User: What surface does this nanobody cover on its target, a YgaB family protein from Ectobacillus?

The target sequence, possibly a single domain, is: MNEFDRLVEAQLKTMDQLLDLQTTLERYQIAFRTGEDVAEKILDTKQQLQGIQELFEIQTKQIIESFERDQAVHT

The starting nanobody is: QVQLVESGGGLVQAGGSLRLSCGASGTIHDIELFGWYRQASGKQRELVASILSGDATSYADSVKGRFTISRDNAKNTVYLQMNSLKPEDTAVYYCKAIQQEGGKFYQYWGQGTQVTVSS

Predicted structure:
């Protein structure tokens, strides 16, 4: 498996994890509106989302750069 | 749970070189990303260089060909080699790590180290 394929596979996994965290945040926000004590969990989940979103963006950049390197080798 | 400490900053003349180090300690497993960021006075913090767990690296366009990120897993240290420095590189440089554990994502920042490039 080459560098491009590894990066894409990792990003697909990251996307699944990002979607799971977004779902978790939505559930906590609903619970908060119904009076449950979840404000700290909301804040923590938002901080995690910031981290995984940044990871996703960096993976995208590296995927593009890996594709450009593969093209340079085959030209 | 992860502590990051930067070192190696200082004053250097344009055209010179510096090597920044970021020592990581604590529960340093499952780090998905180490990154170097910088913040010039009055500007937003920007990503300069990154290295993923699989050792893939990426750079901001403004530093490509001049800066190199690397890591030494035995020492739990990440480096930024900065060559051909310009006054525009003057900033506080921060190390960042993103740790994944059980589907949870944690972010850690160092305190920063000042780099000043004089013309």
């Amino acid at each position: 498996m080459n560098e491009f394929d590894r990066l894409v596979e990792a990003q697909l996994k990251t996307m699944d994890q990002l979607l799971d965290l977004q779902t978790t945040l939505e559930r906590y926000q609903i619970a908060f509106r119904t009076g449950e004590d979840v404000a700290e969990k909301i804040l923590d989940t938002k901080q995690q989302l910031q981290g995984i979103q940044e990871l996703f963006e960096i993976q995208t950049k590296q995927i593009i750069e890996s594709f450009e390197r593969d093209q340079a080798v085959h030209t | 749970q992860v502590q990051l400490v930067e070192s190696g900053g200082g004053l250097v003349q344009a055209g010179g070189s510096l090597r920044l180090s970021c020592g990581a300690s604590g529960t340093i497993h499952d780090i998905e990303l180490f990154g170097w960021y910088r913040q010039a006075s009055g500007k937003q913090r920007e990503l300069v260089a990154s290295i993923l767990s699989g050792d893939a690296t990426s750079y901001a366009d403004s530093v490509k060909g001049r800066f190199t990120i690397s890591r030494d897993n035995a020492k739990n240290t990440v480096y930024l080699q900065m060559n051909s420095l310009k006054p525009e590189d003057t900033a506080v440089y921060y190390c960042k790590a993103i740790q994944q554990e059980g589907g949870k994502f944690y972010q850690y920042w160092g305190q920063g180290t000042q780099v000043t490039v004089s013309s």

Expert: It covers a helical face, mostly from target Q47 to E65, where hydrophobic I52, L55 and I58 lie among glutamines and charged residues. All three CDR loops and part of the framework contribute. Numbering is sequential along each chain and follows no antibody scheme. The structures are models, and every effect on binding is a computed estimate that no experiment has checked. Each candidate is made from, and compared with, the best design so far, called the template.

User: What does G103P do in CDR3?

Expert: The candidate is predicted to bind more weakly. Binder G103 only grazes target Q17, L21 and Q48, and proline still brushes L21 and Q48. With so little contact at stake, the cost may come from proline restricting the loop's backbone.

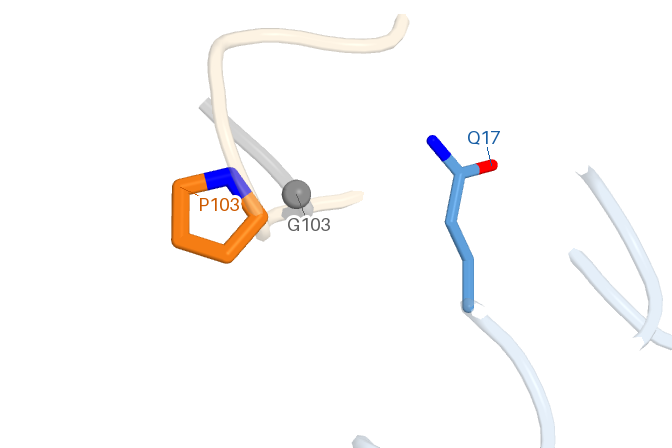
G103P near target Q17, with the old side chain in gray, the new one in orange and target residues in blue. Here and below, any dashes link polar atoms that lie close in one sampled model; the text goes by what most predictions agree on, which may be fewer bonds.

User: And Q107Y, further along that loop?

Expert: Predicted binding is much weaker. Binder Q107 hydrogen-bonds to the backbone of target Q47 and rests against Q50 and G51. With tyrosine, the nanobody cannot be placed reliably, so the new contacts are unknown. A rigid ring may not fit where the slender amide reaches the helix.

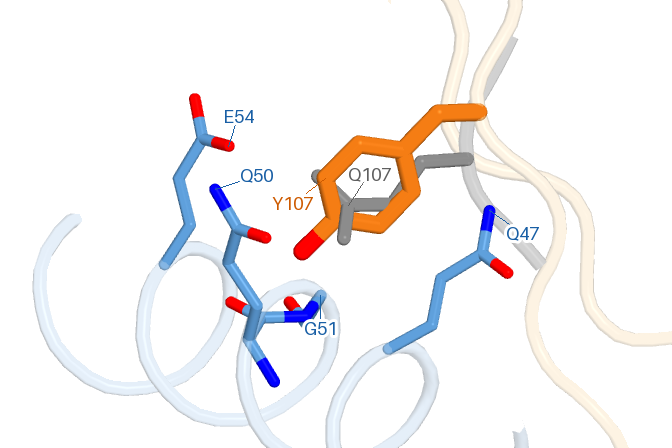
Q107Y with target Q47, Q50, G51 and E54.

User: What about T57D in CDR2 together with G103Y?

Expert: This pair is predicted to bind far more weakly. Binder position 57 skims target Q62 and E65 before and after, while Y103 retains only a faint touch on Q48. Aspartate could be repelled by E65, but this candidate cannot separate the two mutations.

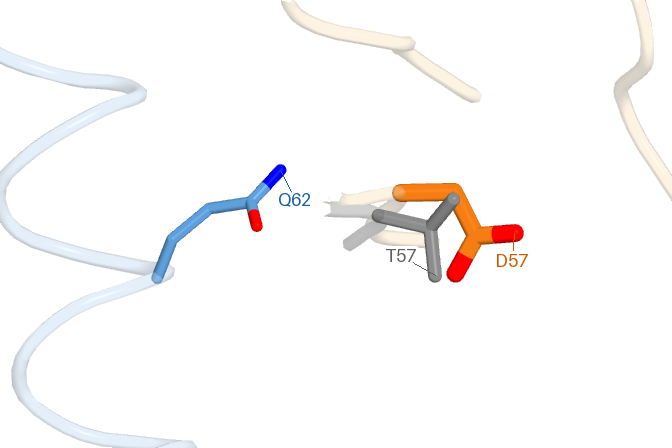
T57D beside target Q62.

User: How does F105E fare in CDR3?

Expert: It is expected to bind much more weakly. Binder F105 lays its ring against target Q17, Q48 and I52, and its backbone hydrogen-bonds to Q48. The glutamate version has no dependable modeled arrangement. Putting a charge against this partly hydrophobic patch is probably costly.

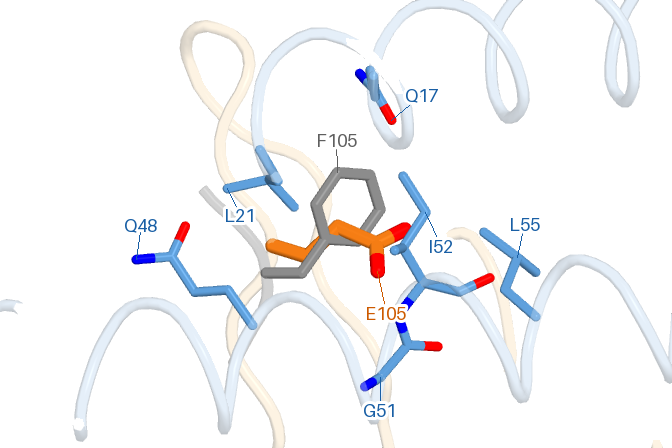
F105E among target Q17, L21, Q48, G51, I52 and L55.

User: What happens with K96G, at the base of CDR3?

Expert: The prediction is weaker binding. Binder K96 lies against target E54 and forms a salt bridge with it, and glycine does neither. Binder L33 and I98 gain contact with target L55, but binder Q107 loses its bond to the Q47 backbone. The extra packing apparently cannot replace those polar interactions.

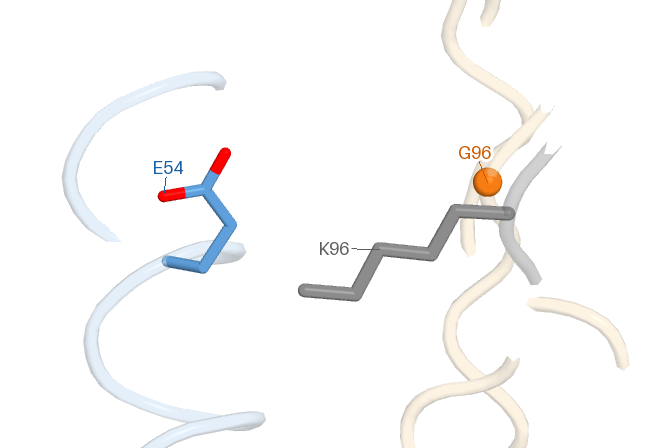
K96G next to target E54.

User: And nearby I98H?

Expert: That candidate is predicted to bind far more weakly. Binder I98 fits against target G51 and E54, where glycine's missing side chain lets it approach the helix closely. Histidine yields no trustworthy model of the complex, perhaps because a flat, polar ring fills that spot poorly.

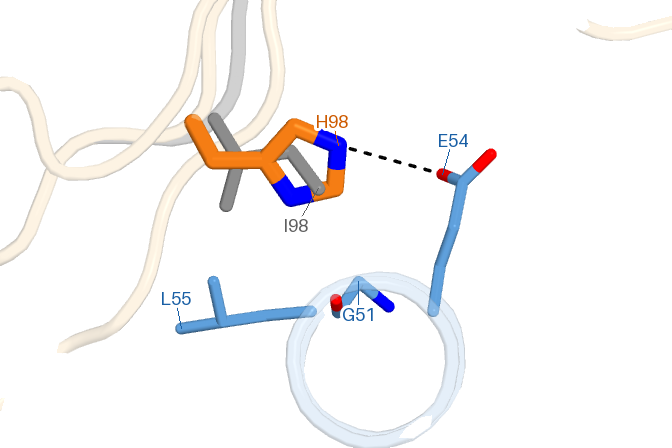
I98H with target G51, E54 and L55.

User: What does L52R do in CDR2?

Expert: Modeled binding becomes much weaker. Binder L52 nestles against target Q59 and Q62, whose side chains offer nonpolar stems despite their polar tips. With arginine, the nanobody's placement is uncertain. A long, charged side chain may be hard to accommodate there.

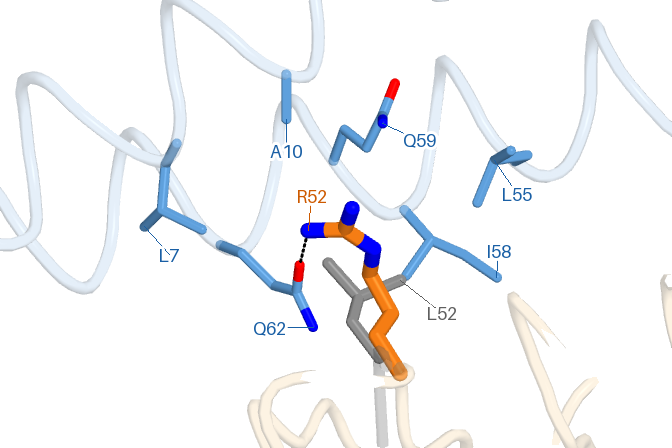
L52R amid target L7, A10, L55, I58, Q59 and Q62.

User: What about D30G in CDR1?

Expert: It is predicted to bind more tightly and becomes the template. Neither aspartate nor glycine makes lasting contact with the target, so contacts do not explain the gain. Glycine might ease the loop's shape, or removing a negative charge might suit this acidic target.

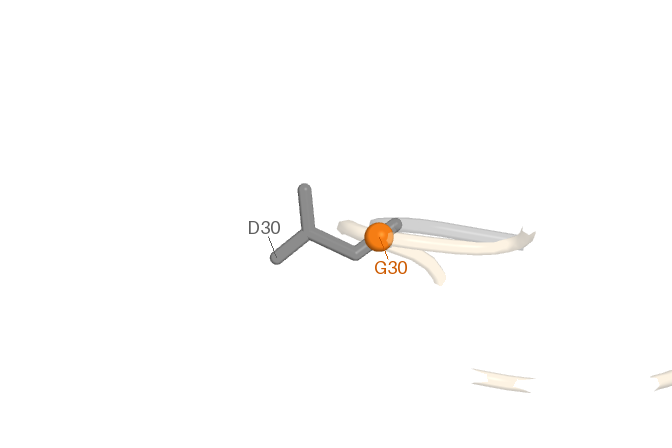
D30G, with no target residue close enough to draw.

User: How does F105W compare?

Expert: Tighter binding is predicted, and the template now carries both D30G and F105W. Tryptophan keeps the backbone hydrogen bond to target Q48 and the packing against Q48 and I52, while trading packing at Q17 for L55. Binder Q100 also gains a hydrogen bond to target Q17. The larger ring plausibly covers more of the hydrophobic patch.

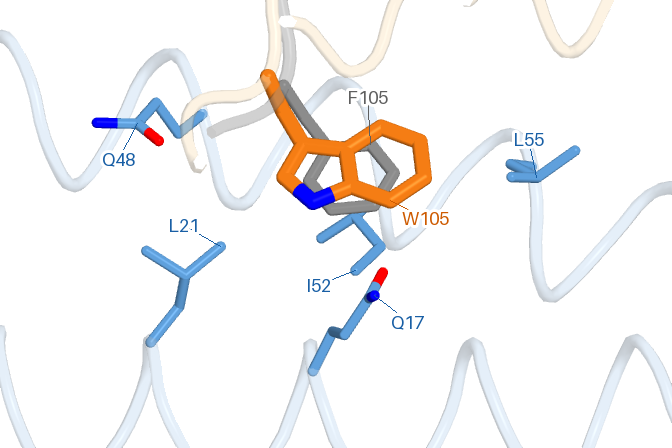
F105W with target Q17, L21, Q48, I52 and L55.

User: What comes of E32I in CDR1?

Expert: The candidate is predicted to bind more weakly. Both glutamate and isoleucine lean on target L55, and elsewhere binder S58 loses its hydrogen bond to target E65. The cause is unclear, but a hydrophobic neighbor evidently does not guarantee that a hydrophobic replacement helps.

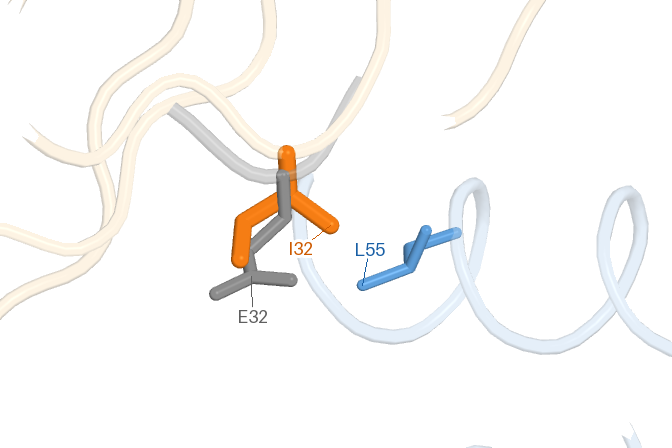
E32I beside target L55.

User: And L33I, next door?

Expert: Predicted binding is far weaker. Binder L33 sits against target I58, and isoleucine touches both I58 and L55, so no lost contact accounts for the drop. Branching closer to the backbone may strain the fit or disturb the loop.

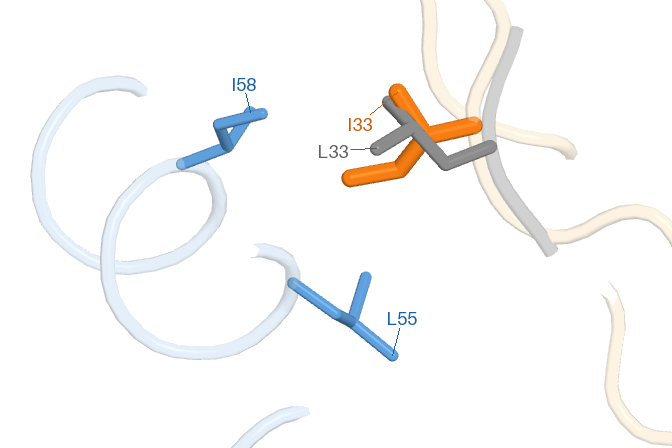
L33I with target L55 and I58.

User: What about E32Q combined with A56S in CDR2?

Expert: Together they are predicted to bind more tightly, and both join the template. Binder Q32 keeps the contact with target L55. Binder S56 retains alanine's backbone hydrogen bond to target Q62, adds a hydrogen bond to E3 and touches L7, although binder S58 loses its bond to E65. Serine's hydroxyl and the removal of a negative charge could each help, but neither mutation is examined alone.

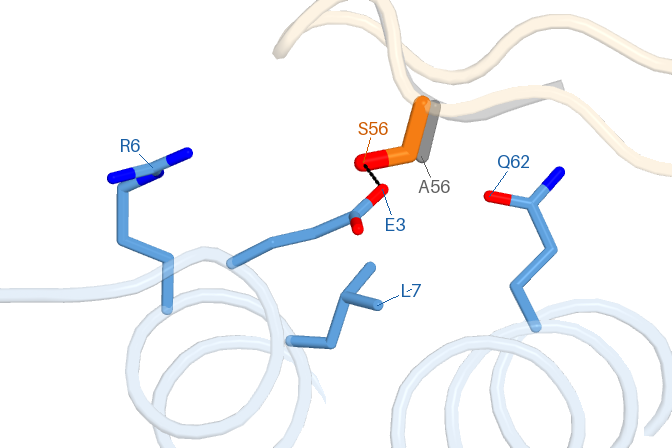
A56S with target E3, R6, L7 and Q62.

User: What does G102R do in CDR3?

Expert: The candidate is predicted to bind about as tightly as the template, which stays as it is. Neither glycine nor arginine holds a contact with the target, so the added charge seems to have no partner.

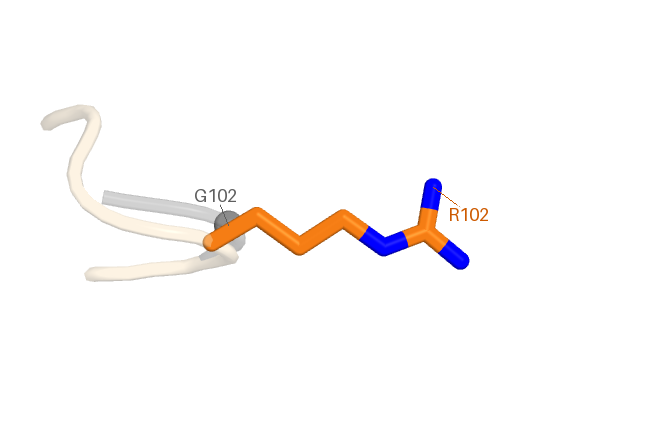
G102R, with no target residue near enough to show.

User: And K104R?

Expert: Predicted binding is essentially unchanged, so lysine stays. Both residues lie along target Q48, and arginine adds a salt bridge to target D44. At the edge of the interface, water may compete well enough that this pairing brings little net benefit.

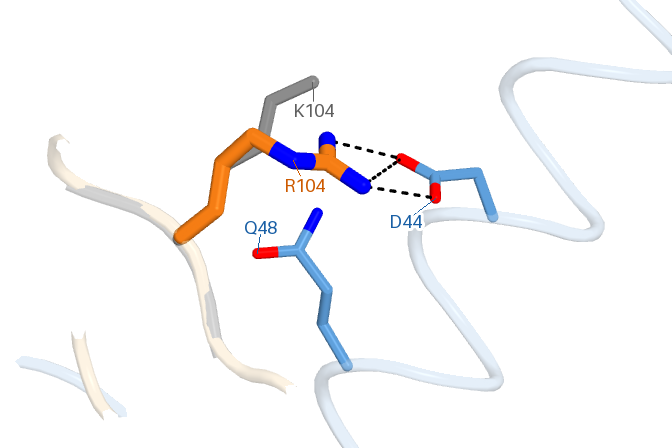
K104R with target D44 and Q48.

User: How does T57A fare?

Expert: It is expected to bind about as well, and is not carried forward. Alanine, like threonine, only skims target Q62 and E65, so threonine's hydroxyl seems dispensable. Binder S58 regains its hydrogen bond to E65 without evident benefit.

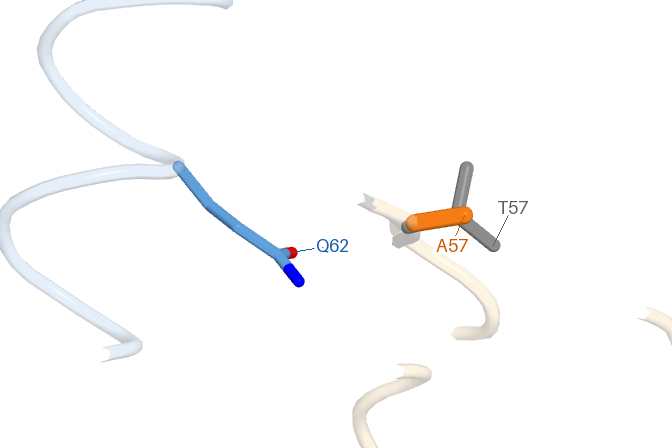
T57A near target Q62.

User: What happens with W105L?

Expert: The candidate is predicted to bind much more weakly. In the current template, binder W105 hydrogen-bonds to target Q17 as well as lying against Q48, I52 and L55. Leucine keeps I52 and the backbone bond to Q48 and touches G51, but gives up the rest. Binder S50 also loses its packing against target I58, and binder I98 against G51. Hydrophobicity alone appears insufficient without a broad ring.

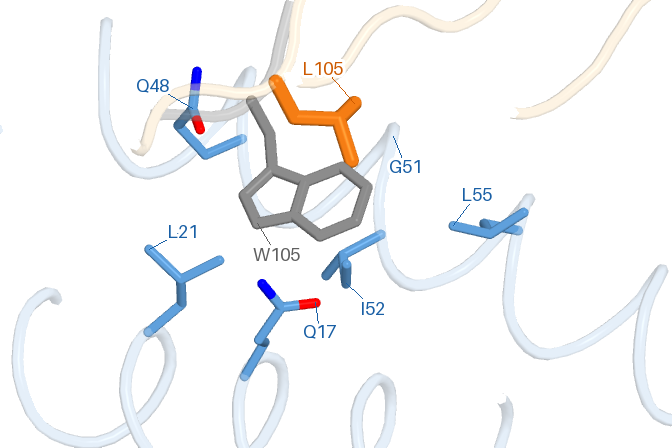
W105L among target Q17, L21, Q48, G51, I52 and L55.

User: What about G103Y by itself?

Expert: No real change in binding is predicted, and glycine remains. Either residue just brushes target Q48, while binder S58 recovers its bond to E65 and binder W105 adds packing against target Q17. This points toward T57D as the problem in the earlier pair, though the template has changed since then.

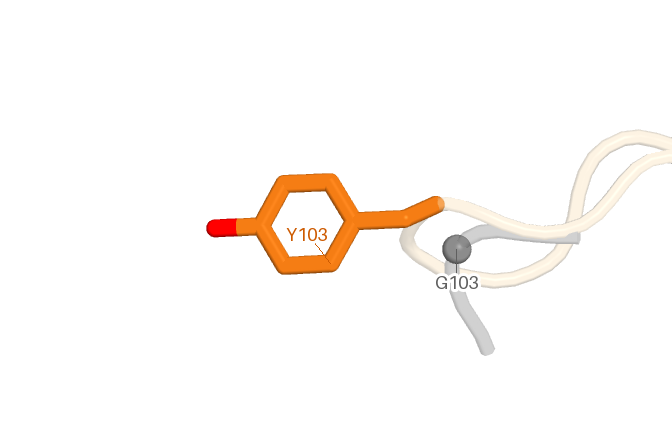
G103Y, with no target residue within drawing range.

User: And L33I together with S58Q in CDR2?

Expert: The combination is predicted to bind far more weakly. Binder I33 again touches target L55 as well as I58. Binder S58 meets target K61 and Q62, whereas glutamine keeps only K61, and binder Y59 loses its backbone hydrogen bond to K61. Since L33I alone already brings a large predicted loss, the share due to S58Q is unknown.

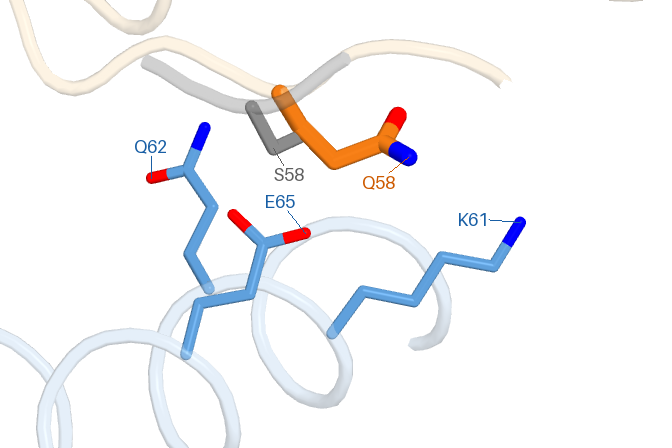
S58Q with target K61, Q62 and E65.

User: Which design comes out best overall?

Expert: The template carrying D30G, E32Q, A56S and F105W is predicted to bind far more tightly than the starting nanobody, and its interface is modeled with confidence.

Its sequence is: QVQLVESGGGLVQAGGSLRLSCGASGTIHGIQLFGWYRQASGKQRELVASILSGDSTSYADSVKGRFTISRDNAKNTVYLQMNSLKPEDTAVYYCKAIQQEGGKWYQYWGQGTQVTVSS

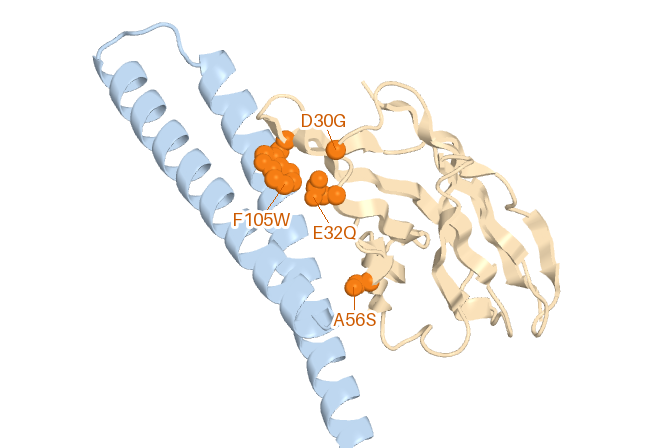
The final complex, with the target in pale blue, the binder in pale orange and side chains that differ from the start as orange spheres.

User: So what does this target want from a binder?

Expert: The predictions favor a broad aromatic ring at binder position 105, with tryptophan the best of those tried, covering target Q48, I52 and L55 and bonding to Q17. Around it, they favor binder K96 paired with target E54, I98 against G51, and the amide of Q107 reaching the Q47 backbone. Further along the helix, they favor leucine at binder 33 against target I58, and at binder 52 against Q59 and Q62.

Glycine at binder 30 is preferred to aspartate, and Q32 with S56 is favored as a pair, the serine reaching target E3 and L7. Binder Y37 and S50 hydrogen-bond to target E54 and Q62, and binder K64 pairs with E65, but no mutation probes their importance.

The predictions argue against glutamate or leucine at binder 105, glycine at 96, histidine at 98, tyrosine at 107, arginine at 52, isoleucine at 32 or 33, proline at 103 and, less certainly, aspartate at 57. Peripheral positions 57 and 102 to 104 tolerate some changes without gain. An added contact does not by itself mean tighter predicted binding, and close shape matching along the helix appears to matter more.